# Nanobody substitutions against a Gemmobacter HPt domain

The target is a Gemmobacter protein containing an HPt (histidine phosphotransfer) domain, and the sequence used may be only one domain of it.

Target sequence: MQFNTLPPEALAPIRDRFLVALRDRESRVQHAVATASTGEPAVLLDDIHKIRGVAPMLGMARLGALAADAEDRLEAWLNASFAPPRMPDDLQSCLRALHHAMREALD

Starting nanobody: EVQLVESGGGLVQAGGSLRLFCAASGFTVRNSNMAWLRQAPGKRREWVALITSEGFITYADSVKDRFTISRDNAKNTVSLQMNSLKPEDTAIYFCARIPTATDALWGQGTQVTVSS

Here is the predicted structure of the unmutated complex.
């Protein structure tokens, strides 16, 4: 018999702290969506990166996938040598989807 | 491509210490959820310690305050310092990457034997 998952007692404290942090991160992602801007890009990237890393382990696969897509697109935009002056439409759409999933996880 | 190699196991007397190492390749441990699990003879594999990609650490009750998980980003390794070892800690210890709730990748394991 083989365990390919962590037991509930390992996950529960991680889930609790993830959701506390997610509430704070949701505010920053909401602001980015509303303004079509990153604010402090390093902070926003860190928020999204941390969602990407932990959400799948907690069984929040869709949230993790949306965070991964948002991180990749945000990094691509910020690292472009000719960086466009405004946030691309596809990045805006991706952040809106991420934000919606964050709201659902917080409900 | 993704590989985990455990080392540092061996024979130690009760009350002694060992440090296990897990060398990772194909990904960065800094940004991964990493765990140690163990399997004693005739028993199911059990979780021992976890460090999340955010750096949050949790331990199984049976090892809390005796074992310490840590990461070395420069060497891309995870380690497990095991102090105050008991015979019931005898097991094969596995390092694991935990990408999803239902999926884990782990190495071949390293044997730890604690004699009384």
């Amino acid at each position: 018999m083989q365990f390919n998952t962590l037991p509930p007692e390992a996950l529960a404290p991680i889930r609790d702290r993830f959701l506390v942090a997610l509430r704070d991160r949701e505010s920053r992602v909401q602001h980015a969506v509303a303004t079509a801007s990153t604010g402090e890009p390093a902070v926003l990237l860190d928020d999204i990166h941390k969602i990407r890393g932990v959400a799948p382990m907690l069984g929040m696969a869709r949230l993790g996938a949306l965070a991964a897509d948002a991180e990749d697109r945000l990094e691509a935009w910020l690292n472009a040598s000719f960086a466009p002056p405004r946030m691309p439409d596809d990045l805006q759409s991706c952040l809106r989807a991420l934000h919606h999933a964050m709201r659902e996880a917080l409900d | 491509e993704v590989q985990l190699v455990e080392s540092g196991g061996g024979l130690v007397q009760a009350g002694g210490s060992l440090r296990l190492f897990c060398a990772a390749s194909g990904f960065t441990v800094r940004n991964s959820n990493m765990a140690w699990l163990r399997q004693a003879p005739g028993k199911r594999r059990e979780w021992v310690a976890l460090i999340t990609s955010e750096g949050f650490i949790t331990y199984a009750d049976s090892v809390k305050d005796r074992f310490t998980i840590s990461r070395d980003n420069a060497k891309n390794t995870v380690s497990l310092q095991m102090n105050s070892l008991k015979p019931e800690d005898t097991a094969i210890y596995f390092c694991a990457r935990i990408p999803t709730a239902t999926d884990a990748l782990w190495g071949q394991g390293t044997q730890v034997t604690v004699s009384s």

The site is mostly helical, spanning the target's N-terminal stretch from Phe3 to Arg25 and a second segment from His49 to Gly59. It mixes nonpolar side chains (Leu6, Ile14, Met57) with basic ones (Arg17, Arg25, Lys50).

Nothing here is measured in a lab: every structure and outcome is a computed prediction. Numbering runs sequentially along each chain, without an antibody scheme. Substitutions are always in the nanobody, and each mutant is made from, and compared with, the best design so far.

## 1. Ala101His

Ala101His, in CDR3, comes out behind in the prediction. The alanine forms a backbone-to-backbone hydrogen bond with target Pro56, whereas the mutant cannot be placed reliably. An imidazole ring may fit poorly where the two main chains meet.

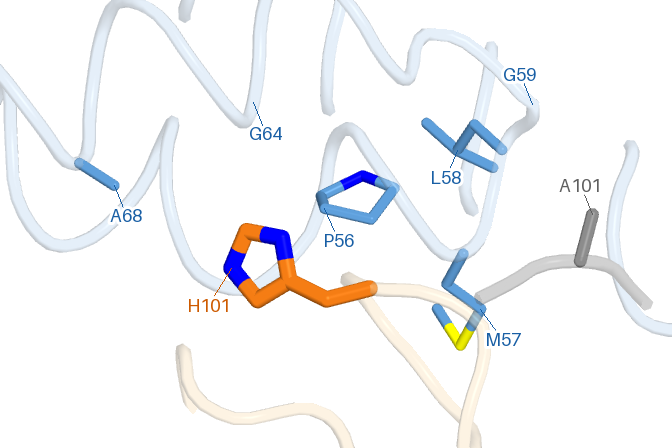
Ala101His overlaid on the earlier pose near target Pro56 and Met57, with the old side chain gray, the new one orange and target residues blue. The close-ups each come from a single predicted structure, whose polar contacts are dashed; some don't hold up in repeat predictions, and the text doesn't count them.

## 2. Phe56Tyr + Ala101Thr

With Phe56Tyr + Ala101Thr, the prediction puts the mutant behind. Phe56 in CDR2 lies against target Pro13, Ile14 and Arg17. The mutant's pose is uncertain, and the cost could come from either the added ring hydroxyl or the branched threonine.

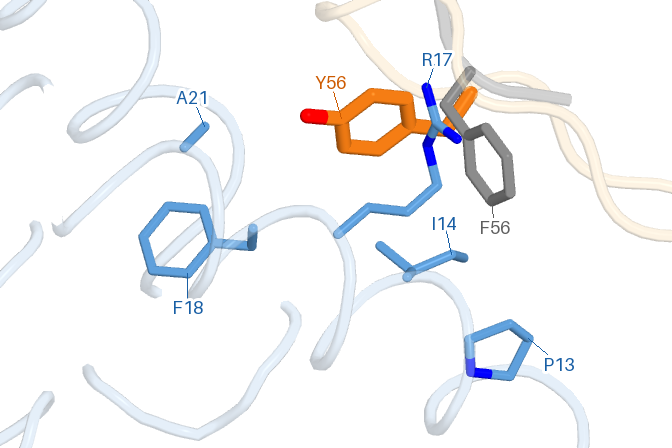
Phe56Tyr with target Pro13, Ile14, Arg17 and Phe18.

## 3. Thr58Tyr

Thr58Tyr falls behind in the prediction. This CDR2 threonine rests on target Ile14, and with tyrosine no dependable arrangement emerges. The position may prefer something more compact than a ring.

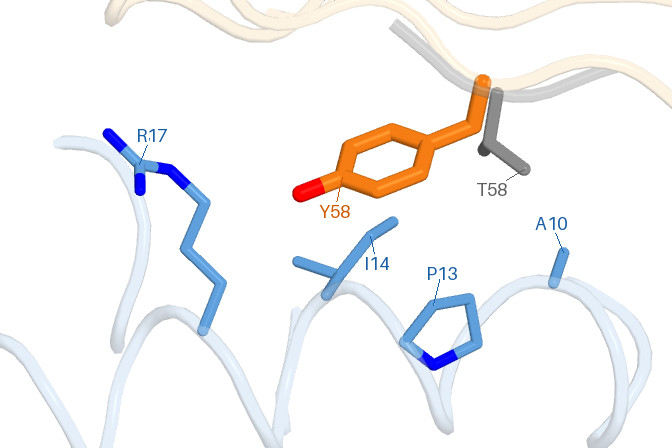
Thr58Tyr beside target Ala10, Pro13 and Ile14.

## 4. Glu54Tyr + Ala104Asn

Glu54Tyr + Ala104Asn lands far behind in the prediction. Glu54 in CDR2 forms a salt bridge with target Arg25 and lies against target Lys50 and Val54, while Ala104 in CDR3 only grazes target Asn4. The mutant's placement is unclear, but losing an acid between basic residues is the likelier cause.

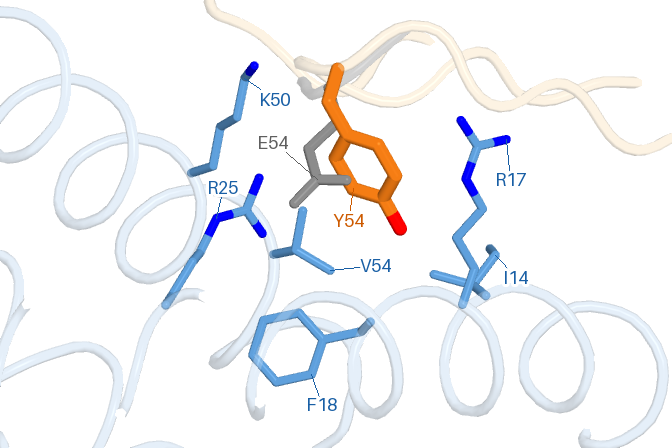
Glu54Tyr among target Arg25, Lys50 and Val54.

## 5. Glu54Met + Ile98Leu

The prediction leaves Glu54Met + Ile98Leu far behind, with no trustworthy pose. Methionine is flexible like glutamate but cannot form the salt bridge with target Arg25. Leucine also reshapes a CDR3 side chain that sits on target Leu6 and Met57, so charge may be only part of the explanation.

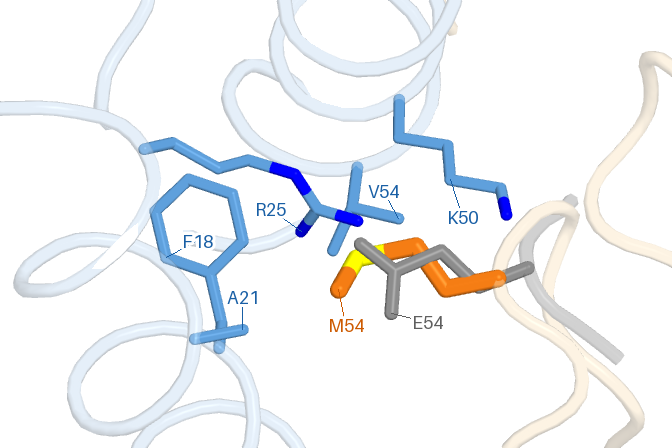
Glu54Met near target Arg25, Lys50 and Val54.

## 6. Leu50Gln + Asp103Ala

Leu50Gln + Asp103Ala comes out far behind in the prediction, and its docking is uncertain. Leu50 in CDR2 nestles among target Leu6, Ile14 and Met57, whereas Asp103 in CDR3 just brushes target Asn4. A polar amide in that nonpolar patch is the more plausible problem, though neither substitution is tested alone.

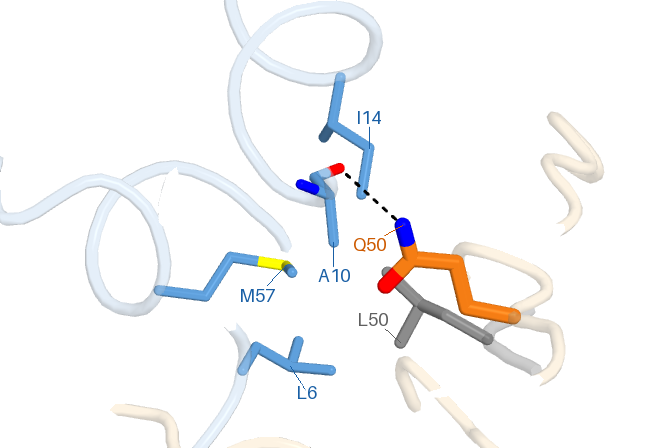
Leu50Gln with target Leu6, Ile14 and Met57.

## 7. Thr100Tyr

Thr100Tyr trails the best design so far in the prediction. The CDR3 threonine leans on target Pro56, and the mutant has no reliable placement. The larger ring may disturb the loop's close approach to the target.

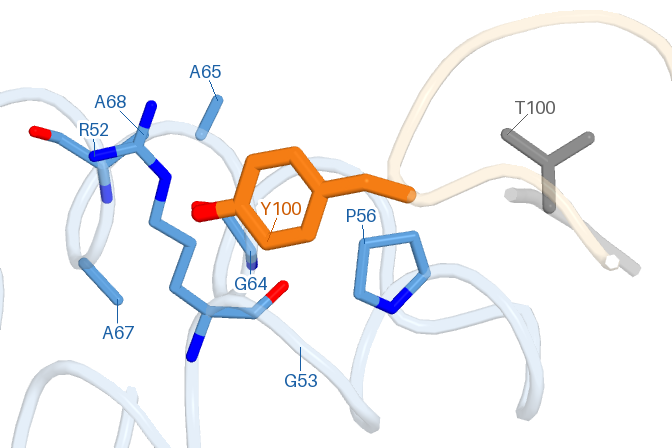
Thr100Tyr overlaid on the earlier pose, near target Arg52, Gly53 and Pro56.

## 8. Ala101Gly

For Ala101Gly, the predicted result is a step behind, with the pose left uncertain. Glycine could still make the backbone bond to target Pro56, so crowding cannot explain every loss at this position. Its flexibility may loosen the loop.

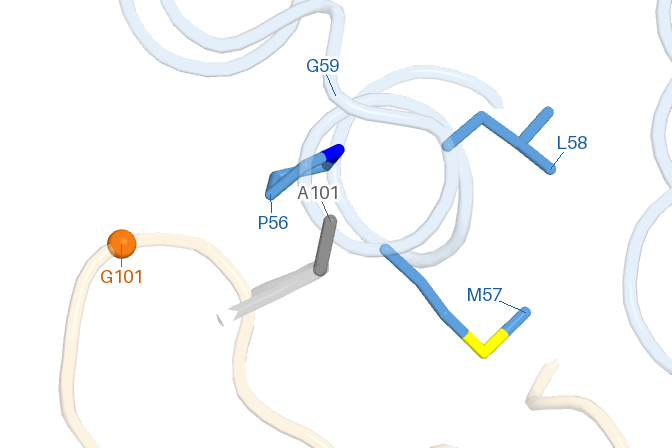
Ala101Gly overlaid on the earlier pose, beside target Pro56 and Met57.

## 9. Pro99Phe

Pro99Phe comes out ahead in the prediction. Both the old and new CDR3 residues only skim target Pro56 and Met57, and nanobody Ala101 loses its bond to Pro56, so the contacts do not explain the gain. Removing proline's backbone constraint may help. Phe99 is carried forward.

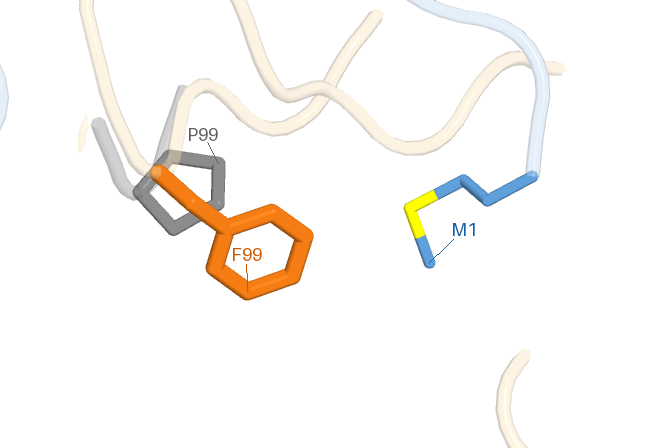
Pro99Phe with target Met1.

## 10. Thr58Phe + Ala101Lys

Thr58Phe + Ala101Lys slips behind in the prediction. Phe58 keeps the threonine's contacts with target Pro13 and Ile14 and adds Arg17. Lys101, replacing a lightly touching alanine, hydrogen-bonds to the backbone of target Thr5 and Pro56 and meets Leu11 and Gly59.

However, nanobody Thr52 loses target Ile14, and nanobody Phe56 loses both Pro13 and Ile14. The new ring may displace its neighbors, consistent with Thr58Tyr, although lysine's share is unknown.

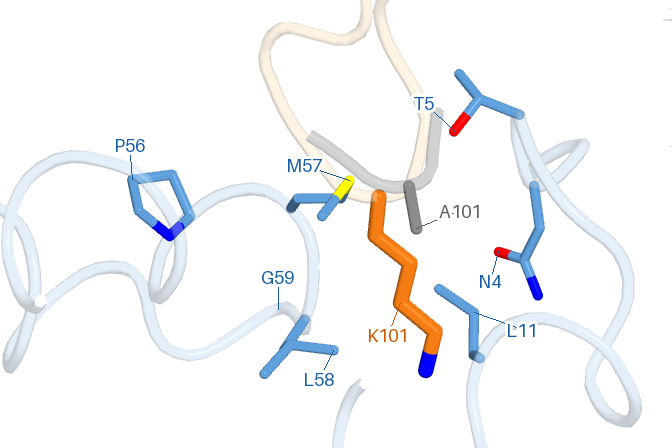
Ala101Lys among target Thr5, Leu11, Pro56 and Gly59.

## 11. Asn33Val

Asn33Val, in CDR1, drops far behind in the prediction. Valine keeps the contact with target Met57 but cannot reproduce the amide's hydrogen bond to the backbone of target Gly53. Nanobody Leu50, Glu54 and Thr58 also lose packing, suggesting that asparagine's snug polar fit helps seat the neighboring loop.

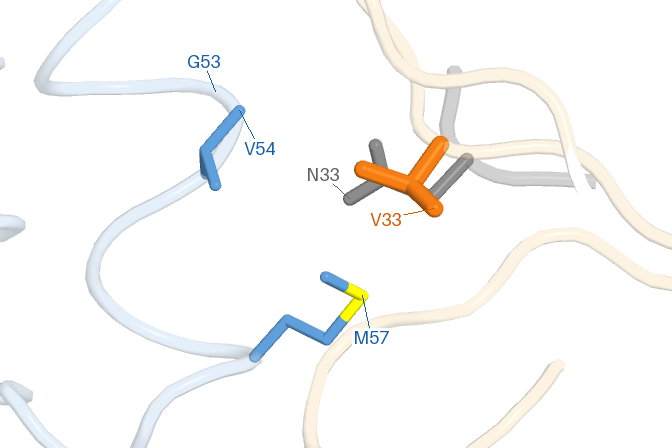
Asn33Val facing target Gly53, Val54 and Met57.

## 12. Phe56Trp + Asp103Thr

Phe56Trp + Asp103Thr moves far ahead in the prediction. Trp56 keeps target Ile14 and Arg17 and trades Pro13 for Phe18. Thr103 grazes target Asn4, where the aspartate had no steady partner. Nanobody Ala101 regains its backbone bond to target Pro56, while nanobody Leu50 and Glu54 give up target Ile14 and Val54, respectively.

The broad indole plausibly suits this surface of nonpolar groups and arginine, but removing the aspartate's charge may also contribute. Both substitutions are carried forward.

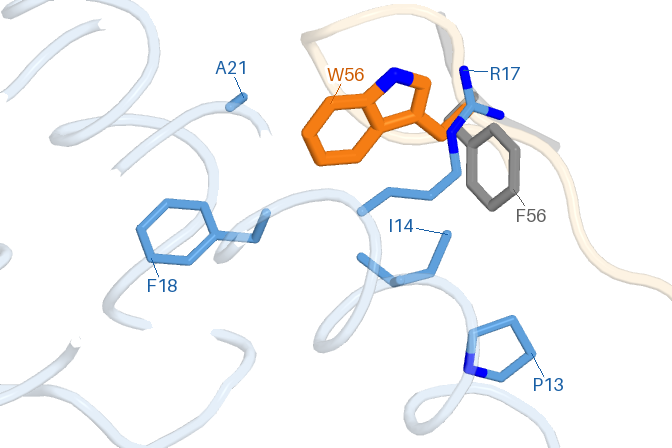
Phe56Trp against target Ile14, Arg17 and Phe18.

## 13. Ala101Pro

Ala101Pro finishes about level in the prediction and is not kept. Proline has no backbone NH, and the bond to target Pro56 gives way to bonding with target Thr5 and packing against Met57 and Gly59. Nanobody Phe99 gains a backbone bond to target Met57, while nanobody Thr100 leaves Pro56. The loop seems to have an equally workable alternative arrangement.

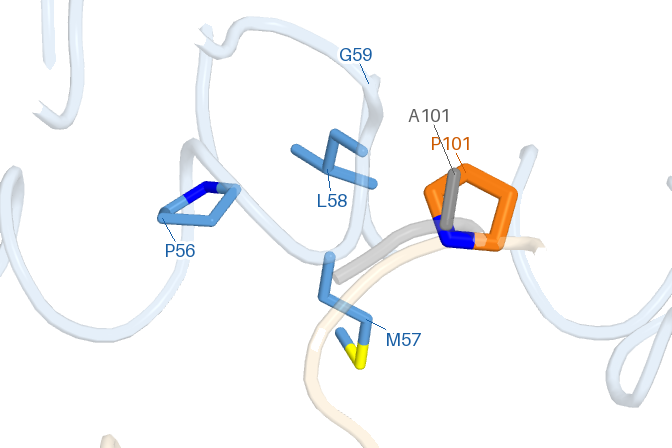
Ala101Pro next to target Pro56, Met57 and Gly59.

## 14. Phe99Val + Thr103Asn

The prediction has Phe99Val + Thr103Asn roughly even with the best design so far, which stays. Val99 skims target Pro56 and Met57 as phenylalanine does. Position 103 shifts its faint contact from target Asn4 to Thr5, which nanobody Ala104 now rests against. An aromatic ring at 99 appears unnecessary.

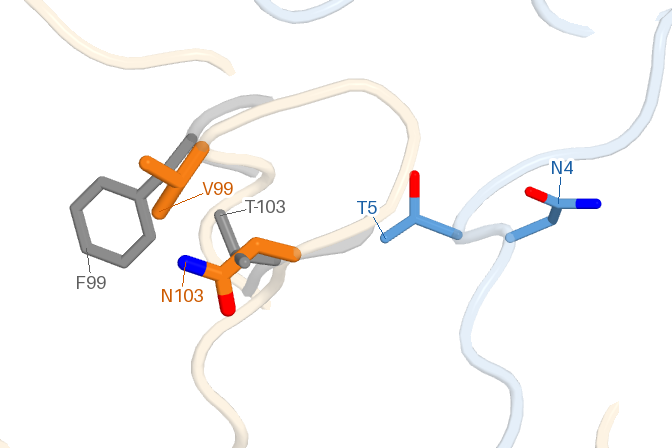
Phe99Val + Thr103Asn with target Asn4 and Thr5.

## 15. Ile98Ala + Ala104Pro

Ile98Ala + Ala104Pro ends up far behind in the prediction. Ala98 loses the packing against target Leu6 and Met57, while position 104 stays marginal, near target Phe3 and Asn4.

Despite some new packing elsewhere, nanobody Asn31 loses its hydrogen bond to target His49, nanobody Leu50 leaves target Leu6, and nanobody Asp61 approaches the like-charged target Glu9. A gap left by isoleucine could explain this shift, though proline may also distort CDR3.

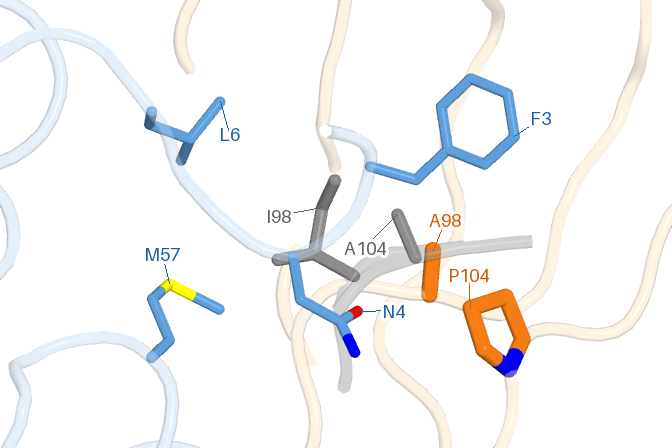
Ile98Ala + Ala104Pro near target Phe3, Asn4, Leu6 and Met57.

## 16. Asn33Arg

With Asn33Arg, the mutant is far behind in the prediction. Arginine retains both the hydrogen bond to target Gly53 and the contact with Met57, but nanobody Thr100 and Ala101 lose their hold on target Pro56. Taken with Asn33Val, this suggests the position needs compactness as well as hydrogen bonding.

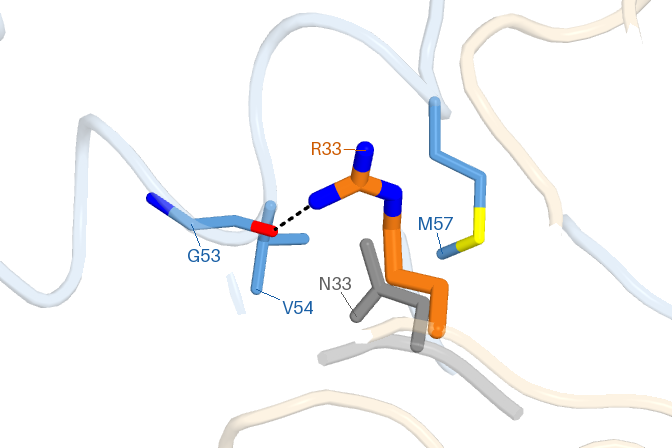
Asn33Arg beside target Gly53, Val54 and Met57.

## 17. Leu50Tyr + Phe99Arg

Leu50Tyr + Phe99Arg comes out far behind in the prediction. Tyr50 abandons target Leu6 and Met57 for Ala10, Leu11 and Ile14, while Arg99 stays as peripheral as phenylalanine. Nanobody framework Trp47 loses target Leu6 and Glu9, and nanobody Thr58 loses its bond to target Ala10. Tyrosine probably fits the leucine's space poorly, though arginine's effect is not isolated.

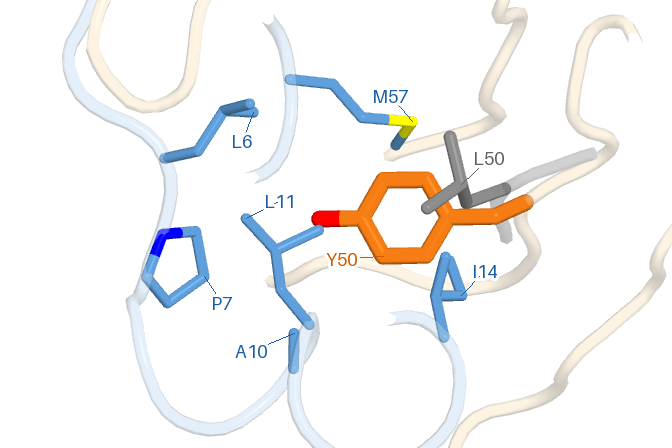
Leu50Tyr among target Leu6, Ala10, Leu11, Ile14 and Met57.

## 18. Thr58Asn + Thr102Ser

Thr58Asn + Thr102Ser is about level in the prediction and is not adopted. Asn58 keeps the hydrogen bond to the backbone of target Ala10 and adds one to Glu9, but gives up packing on Pro13 and Ile14. Position 102 in CDR3 stays in faint contact with target Thr5, and nanobody Asn31 loses its bond to target His49. The gains and losses may cancel.

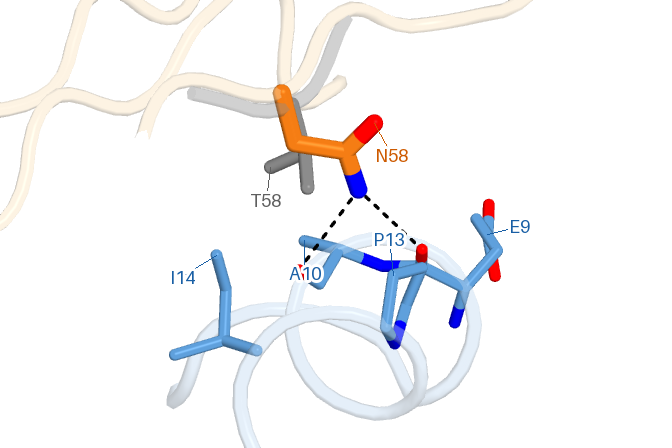
Thr58Asn near target Glu9, Ala10, Pro13 and Ile14.

## The best design

The best design overall carries Phe56Trp + Pro99Phe + Asp103Thr. It comes out far ahead of the start in the prediction, with a confidently modelled interface.

Final sequence: EVQLVESGGGLVQAGGSLRLFCAASGFTVRNSNMAWLRQAPGKRREWVALITSEGWITYADSVKDRFTISRDNAKNTVSLQMNSLKPEDTAIYFCARIFTATTALWGQGTQVTVSS

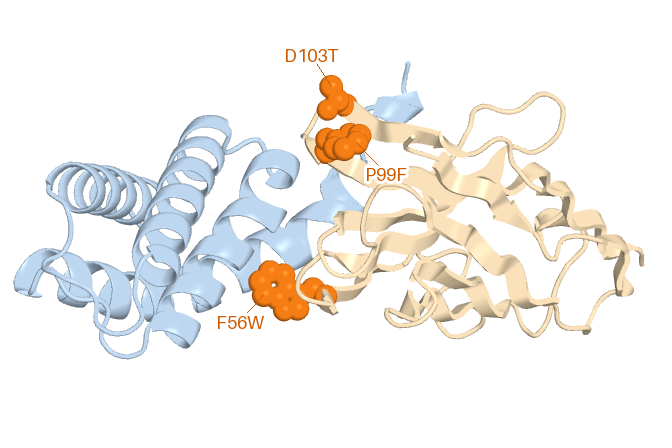
The whole final complex, with the target pale blue, the nanobody pale orange and the side chains that differ from the start as orange spheres.

## What this target wants from a binder

The predictions favor a nonpolar center: Leu50 and Ile98 against target Leu6 and Met57, flanked by framework Trp47 and by Trp106 on target Phe3. They also favor a large aromatic at nanobody 56, ideally tryptophan, over target Ile14, Arg17 and Phe18.

The favored polar anchors are Asn33 to the backbone of target Gly53 and Glu54 to target Arg25, with Asn31 bonding to target His49. Nanobody 58 suits a small hydrogen-bonding residue. In CDR3, Thr100 and alanine or proline at 101 suit the surface around target Pro56, while 99 and 103 are peripheral and accept phenylalanine or valine, and threonine or asparagine, respectively.

The predictions argue against aromatic rings at nanobody 58 and 100, valine or arginine at 33, and glycine or histidine at 101. On weaker evidence from paired substitutions, they also discourage removing the charge at 54 or replacing Leu50 or Ile98. New contacts seem of little value when they cost neighboring residues theirs.